# Side-chain preferences of a nanobody against a DUF3630 protein

The target is a DUF3630 domain-containing protein from Photobacterium.

Target sequence: MLVEQRNFTLCGNQQGNACVRVIPTGKLEVIIADDESLCEAEFSQLWFNKAGMKTLLVCREQEQVCWQLDLTNKDAKELECLIESAQEEFEILMRAL

Starting nanobody sequence: AVQLQASGGGFVQPGGSLRLSCAASGFTFGIEIMGWFRQAPGKEREFVSAIFIRDNAAYYADSVKGRFTISRDNSKNTVYLQMNSLRAEDTATYYCAAVRRDPDTGELYSYWGQGTQVTVSS

Here is the predicted structure of the unmutated complex.
């Protein structure tokens, strides 16, 4: 099972690039290139909110927003697919165990 | 084939600690996950913990979360289970297991080691 990594160009009022890593056991790691800050979330904390020409990826904990990324709709869909694939591979390996 | 050797079991008082080891040998290329199961007399084998080899991510059964920690030594093909705050209900034979993915076919193969006994008693 592989850690998938992608670089996304942030849109809207955000600028710069985010390096996003999909960790197969259920975590997303995000590094914003400009300030090198690390953002993390469990998959269960993530919400994809489509807003016209962009999608807001929101990390929530107990109804509070921890951080947010503004992604193109295309990039958000790609990230959703990567997360779904990681969840499926995790289940396959756990059933084989 | 993969051979798994489990060790580290023993007798311990309630509240005590033990560390189990599982050493993998043979054709270990392609192991994706290693883990621990346990079986008490008269009960079915149950999942305890697993570790994913590529990223060392760990997963636990609810009954052991916060008390047990699974880890791996990359240089030795060895997986450890640190068991703290042991209770009488943790008494069981503990089995190490691994899943290997064949790099040519993608097929998954499961391997099991011999058990190591853990007894928690006053």
């Amino acid at each position: 099972m592989l850690v998938e990594q992608r670089n996304f160009t942030l849109c809207g009022n955000q600028q710069g690039n985010a390096c996003v890593r999909v960790i197969p056991t259920g975590k997303l790691e995000v590094i914003i290139a400009d300030d090198e800050s690390l953002c993390e979330a469990e998959f269960s904390q993530l919400w994809f909110n489509k807003a016209g020409m962009k999608t807001l990826l929101v990390c929530r904990e107990q109804e509070q927003v921890c951080w947010q990324l503004d992604l193109t709709n295309k990039d958000a869909k790609e990230l959703e697919c990567l997360i779904e694939s990681a969840q499926e591979e995790f289940e396959i390996l756990m059933r084989a165990l | 084939a993969v051979q798994l050797q489990a060790s580290g079991g023993g007798f311990v008082q309630p509240g005590g600690s033990l560390r189990l080891s599982c050493a993998a040998s043979g054709f270990t290329f392609g192991i994706e996950i290693m883990g621990w199961f346990r079986q008490a007399p008269g009960k079915e084998r149950e999942f305890v913990s697993a570790i994913f080899i590529r990223d060392n991510a760990a997963y636990y059964a609810d009954s052991v979360k916060g008390r047990f920690t699974i880890s791996r030594d990359n240089s030795k093909n060895t997986v450890y289970l640190q068991m703290n705050s042991l209770r009488a209900e943790d008494t069981a034979t503990y089995y190490c297991a691994a899943v290997r993915r064949d790099p040519d076919t993608g097929e998954l193969y499961s391997y099991w080691g011999q058990g190591t006994q853990v007894t928690v008693s006053s």

Every structure and outcome here reflects a computational prediction of the interface, not a laboratory measurement.

## The CDR2 contacts

The first variant combines F52->R and Y59->T in the nanobody's CDR2 (numbering is sequential along each chain). In the starting design, the initial parent, F52 rests against target M1, T25, F90 and L93, and Y59 against target F90 and M94. The variant ranks worse and cannot be placed on the target with confidence. Two polar replacements probably suit this largely hydrophobic patch poorly, although their effects cannot be separated.

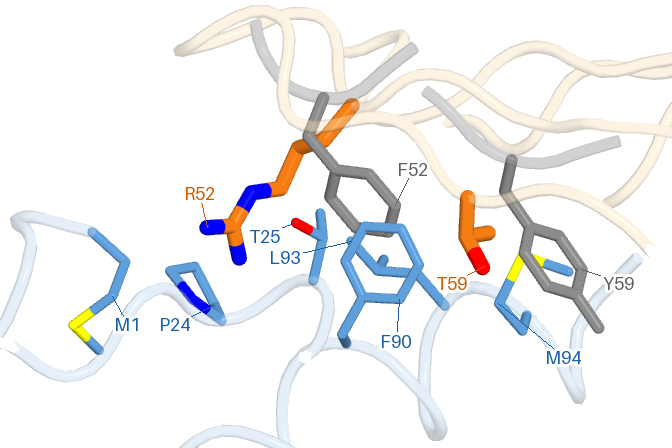
F52->R and Y59->T, with old side chains in gray, new ones in orange, and target M1, T25, F90, L93 and M94 in blue. Here and below, any dashes link polar atoms that lie close in one sampled model; the discussion ignores those that don't recur across predictions.

D55->Y is paired with Y59->L. In the parent, D55 lies against target V3 and P24, while Y59 covers target F90 and M94. The two designs rank about level, and the parent is kept. Y55 retains only P24 and L59 only F90; elsewhere, binder L108 gains target I92, while E32 and F52 lose contacts with target M1. Leucine may preserve enough hydrophobic surface to stand in for tyrosine.

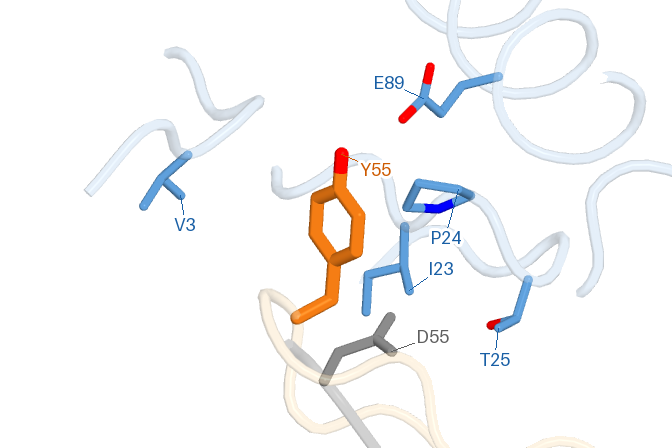
D55->Y beside target V3, I23, P24 and T25.

F52->W alone enlarges the ring that sits among target M1, T25, F90 and L93. The mutation is predicted to be harmful, and no reliable complex emerges. Since tryptophan is also aromatic, the likely difficulty is fitting a larger ring between the target's loops and helix.

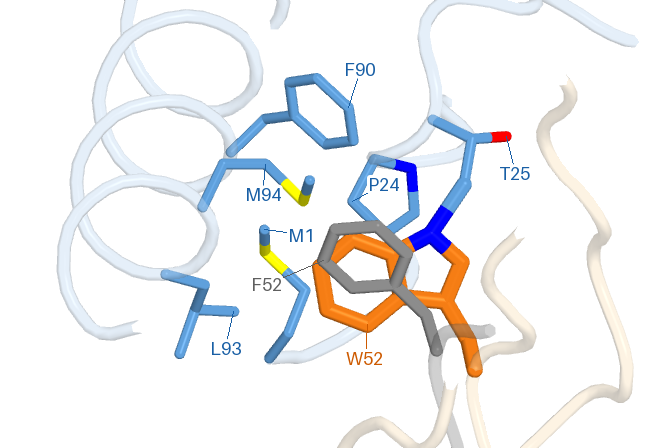
F52->W among target M1, T25, F90 and L93.

## The loops around the target helix

R101->E reverses the charge of a CDR3 residue that forms a salt bridge with target E89. This variant scores below the parent, and its position on the target is uncertain. A glutamate here would be expected to turn attraction into repulsion.

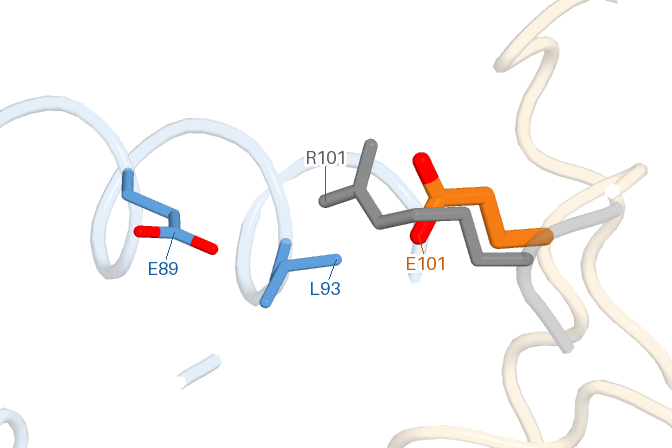
R101->E near target E89 and L93.

Another variant combines E32->L and I33->V in CDR1 with R54->A and A57->S in CDR2. E32 hydrogen-bonds to the backbone of target M1 and touches L93, though it lies near the like-charged E89. I33 meets target L97, R54 target M1 and L2, and A57 target T25. The combination ranks worse. Without a dependable structure, no single mutation can be blamed.

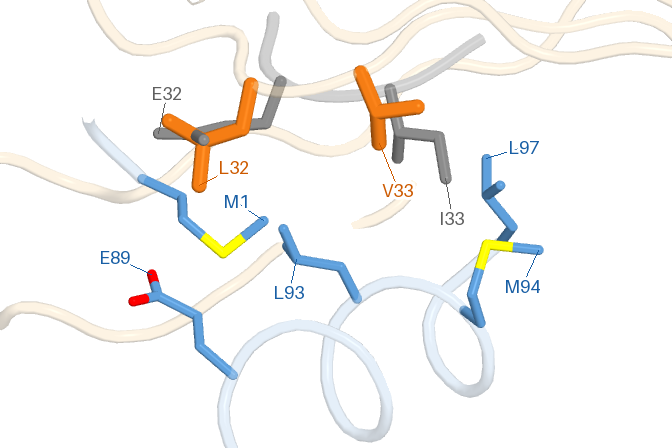
E32->L and I33->V with target M1, E89, L93 and L97.

E32->D and I33->V each remove one carbon, from side chains that reach target M1 and L93, and target L97, respectively. The pair is predicted to be harmful and leaves the binding mode unresolved. Charge and hydrophobic character are conserved, so lost reach at one or both positions is a plausible cause.

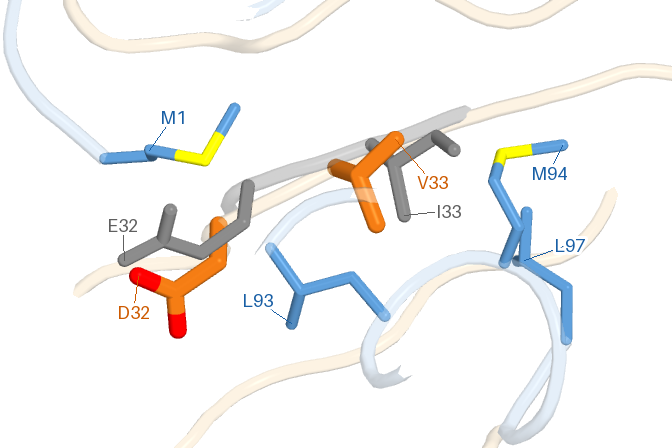
E32->D and I33->V facing target M1, L93, M94 and L97.

A57->S adds a hydroxyl beside target T25, while V99->W enlarges a CDR3 residue that contacts target A96 and L97. Together they score below the parent, with no trustworthy placement. Tryptophan may crowd the end of the target helix, but this variant does not isolate it.

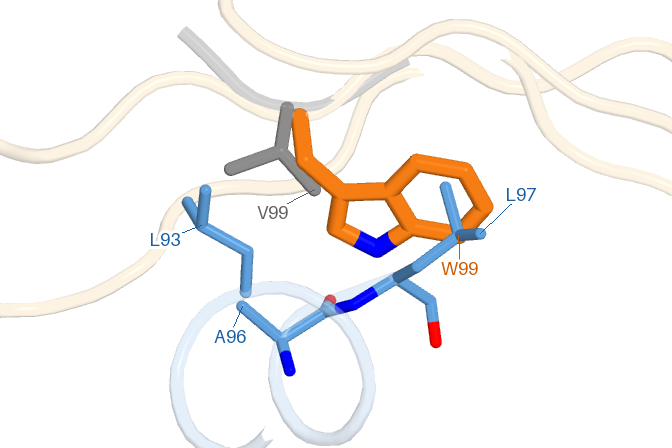
V99->W near target L93, A96 and L97, with the variant laid onto the parent's pose.

L108->D puts a carboxylate where a CDR3 leucine leans on target L93 and A96. The variant ranks worse. Its contacts cannot be assigned reliably, but burying a charge against these nonpolar side chains would probably cost hydration without supplying a partner.

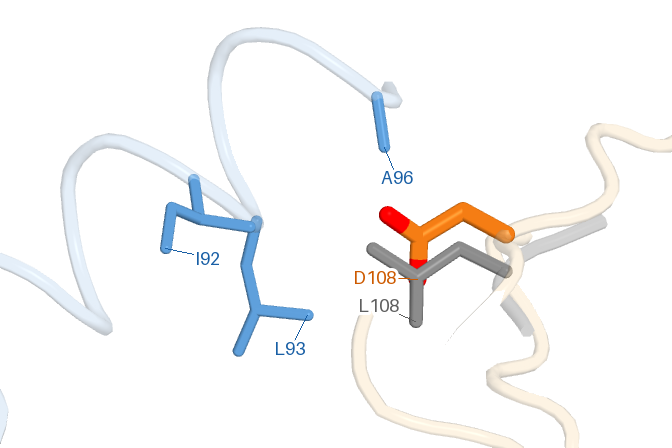
L108->D, superimposed on the parent's pose, beside target I92, L93 and A96.

F52->H alters the ring touching target M1, T25, F90 and L93, and the accompanying L108->I moves the branch point of the residue on target L93 and A96. This pair scores below the parent and yields no convincing complex. Histidine's polarity may be unsuitable here, though a contribution from isoleucine cannot be excluded.

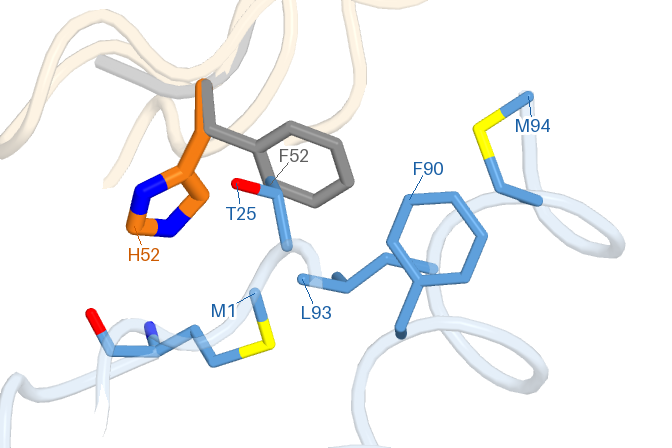
F52->H, overlaid on the parent's pose, among target M1, T25, F90 and L93.

I33->V and V99->A shrink two residues that both contact target L97, with V99 also touching target A96. The variant ranks better and becomes the parent. V33 still meets L97, whereas A99 keeps only A96, and the hydrogen bonds from binder E32 and S110 to the target backbone disappear. These losses do not explain the improvement. Valine is evidently acceptable at position 33 in this setting, which casts some suspicion on E32->D in the earlier pair.

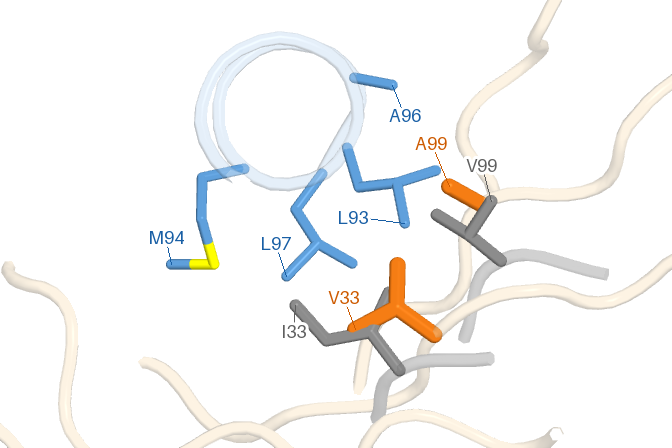
I33->V and V99->A around target L93, M94, A96 and L97.

## The target's termini and the P24–T25 loop

R54->Q removes a positive charge from a CDR2 residue that now only grazes target M1. It is predicted to be harmful. Glutamine makes similarly marginal contact with target M1 and V3, so packing offers no clear explanation.

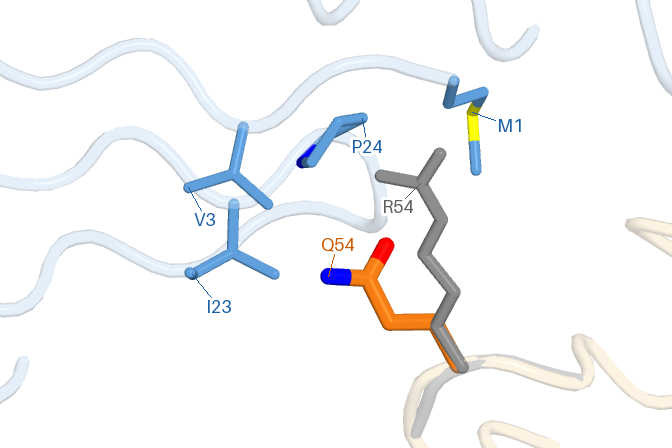
R54->Q near target M1, V3, I23 and P24, with the parent laid onto the new pose.

A97->M lengthens a binder residue at the base of CDR3 that lies just within reach of target L97. The variant scores far below the parent and has no well-defined docking position. Methionine probably fills space needed by the target's terminal leucine.

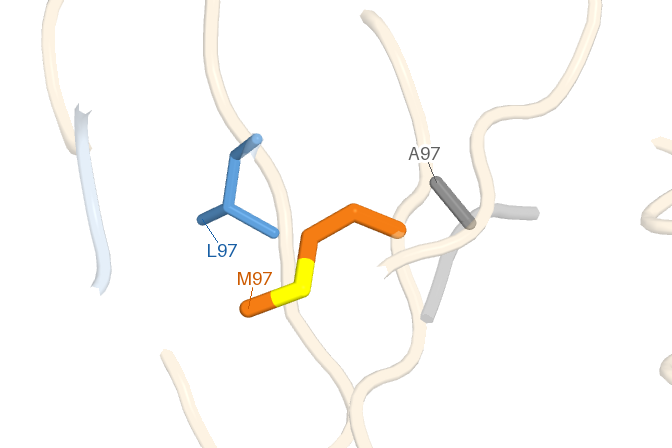
Binder mutation A97->M next to target L97.

A57->S and A58->P change adjacent CDR2 alanines, each in faint contact with target T25. The pair is predicted to be helpful, and both mutations are carried forward. S57 lightly brushes target V3, I23, P24 and T25, P58 stays near T25, and binder D55 gains packing against target V3. Proline may stiffen the backbone in a useful shape, although serine could equally contribute.

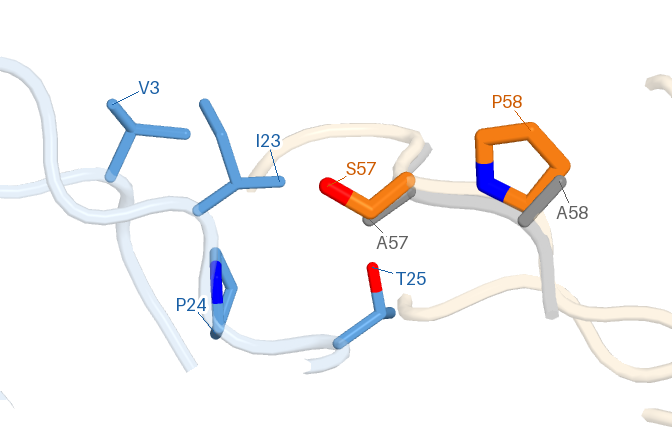
A57->S and A58->P alongside target V3, I23, P24 and T25.

D55->A trims an aspartate that, in this parent, contacts target L2 and V3 and hydrogen-bonds to the V3 backbone. The variant scores above the parent and replaces it. A55 sits against target L2 and P24 and forms a backbone-to-backbone hydrogen bond with target M1, which binder R54 now also contacts. A small, neutral side chain seems to let the two main chains approach each other.

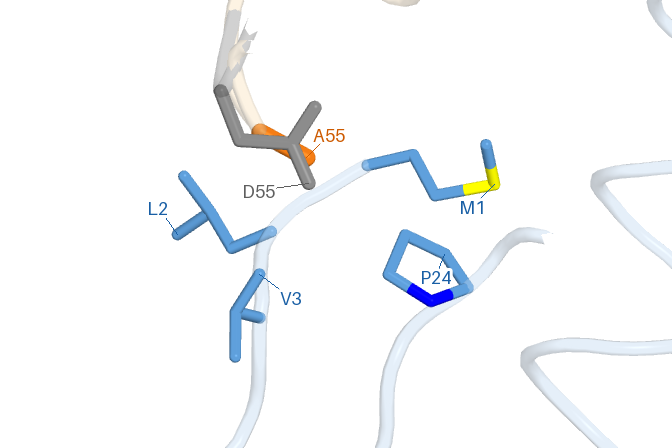
D55->A with target M1, L2, V3 and P24.

## The hydrophobic face of the helix

A99->V restores the starting valine where alanine touches target A96. The mutation is predicted to be harmless but brings no clear advantage, so the parent keeps alanine. Valine regains target L97, and binder S110 recovers its hydrogen bond to the A96 backbone. These additional contacts apparently matter little in this background.

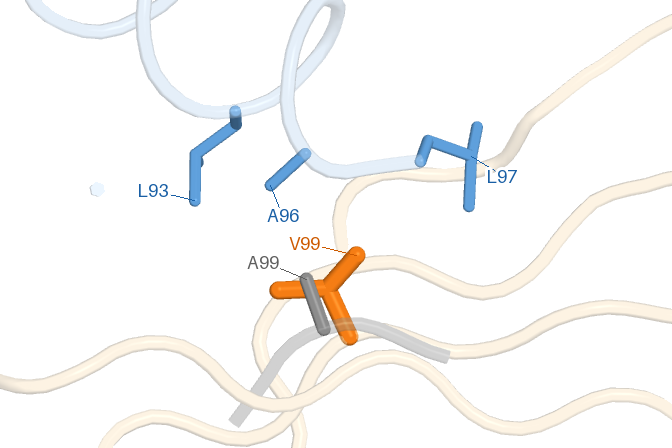
A99->V beside target L93, A96 and L97.

V33->M, F52->L, L108->I and S110->A are introduced together. In the parent, V33 touches target L97; F52 target M1, T25, F90, L93 and M94; and L108 target I92, L93 and A96. S110 only skims target A96 and L97. The variant ranks better, and all four mutations pass into the new parent. M33 spans target F90, L93, M94 and L97, while L52 covers target M1, P24, T25 and F90. I108 gives up I92, and A110 remains peripheral. Binder P58 gains a backbone hydrogen bond to target T25 and binder A97 settles against target L97, though R54 loses target M1. Methionine may take over helix surface vacated by phenylalanine, but no mutation can be credited individually.

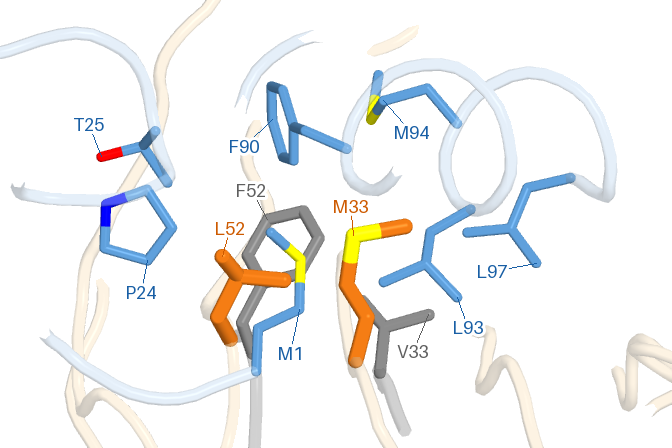
V33->M and F52->L against target M1, P24, T25, F90, L93, M94 and L97.

I108->F places an aromatic ring where isoleucine contacts target L93 and A96. This variant ranks far worse. F108 reaches target M1, I92 and L93 but leaves A96. Elsewhere, binder E32 loses target L93, M33 loses target M94, and A97 loses target L97, suggesting that the ring wedges the helix away from the nanobody.

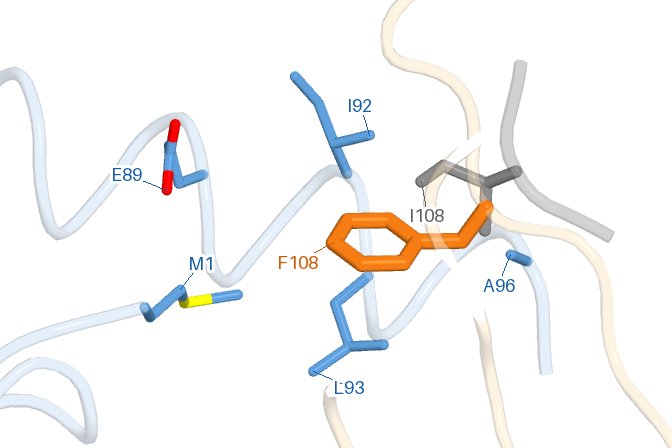
I108->F among target M1, E89, I92, L93 and A96.

R54->Q, S57->R, A98->H and I108->L are combined. In the parent, R54 contacts target L2, S57 target T25, and I108 target L93 and A96, while A98 scarcely reaches target L97. The variant scores far below the parent, and its interface cannot be modelled confidently. R54->Q was already unfavorable alone, and arginine or histidine may crowd sites that held small residues. Leucine at 108, present in earlier parents, is a less likely cause.

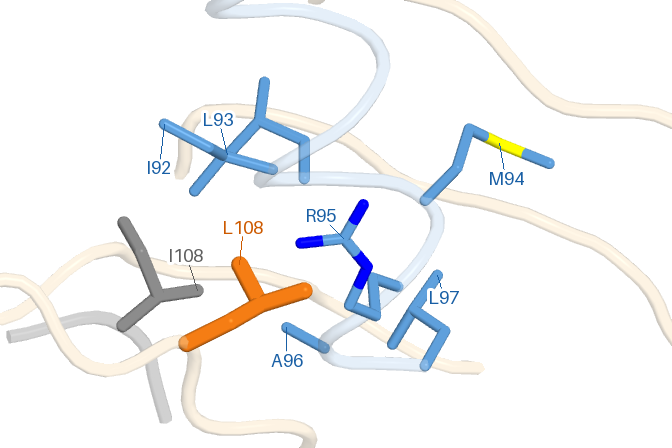
I108->L near target I92, L93, A96 and L97, with the variant placed on the parent's pose.

## What the target asks of a binder

The best design overall carries I33->M, F52->L, D55->A, A57->S, A58->P, V99->A, L108->I and S110->A. It ranks far better than the start, and its interface is predicted with confidence.

Final sequence: AVQLQASGGGFVQPGGSLRLSCAASGFTFGIEMMGWFRQAPGKEREFVSAILIRANSPYYADSVKGRFTISRDNSKNTVYLQMNSLRAEDTATYYCAAARRDPDTGEIYAYWGQGTQVTVSS

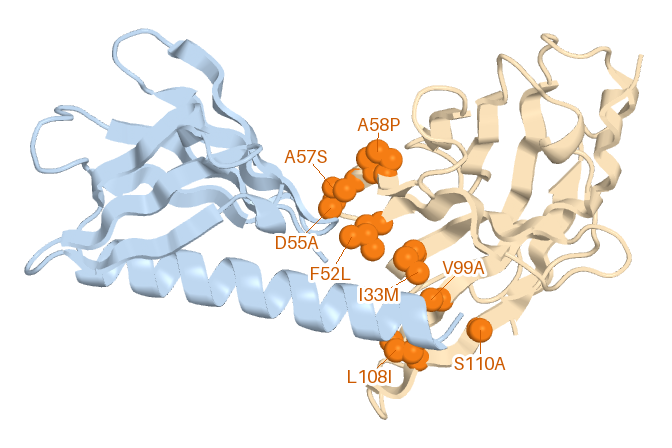
The whole final complex, with the target in pale blue, the binder in pale orange, and side chains that differ from the start as orange spheres.

The predictions favor a closely fitted hydrophobic surface over target F90, L93, M94, A96 and L97. On the binder, this means flexible methionine at 33 together with leucine at 52, a medium aliphatic residue at 108, and support from F47 and Y59. The target's terminal L97 is surrounded by binder M33, the framework aromatics F37 and W112, and small residues at 97 and 99, with either alanine or valine acceptable at 99.

Around this core, the predictions favor binder R101 opposite target E89, arginine at 54, and a compact CDR2, with A55, S57 and P58 against the target's N-terminus and P24–T25 loop. Binder E32, which hydrogen-bonds to the target M1 backbone in the final model, seems worth keeping, although it is never mutated alone. The changes to avoid are excess bulk (tryptophan at 52, methionine at 97, phenylalanine at 108), negative charge at 101 or 108, and probably polar side chains at 52.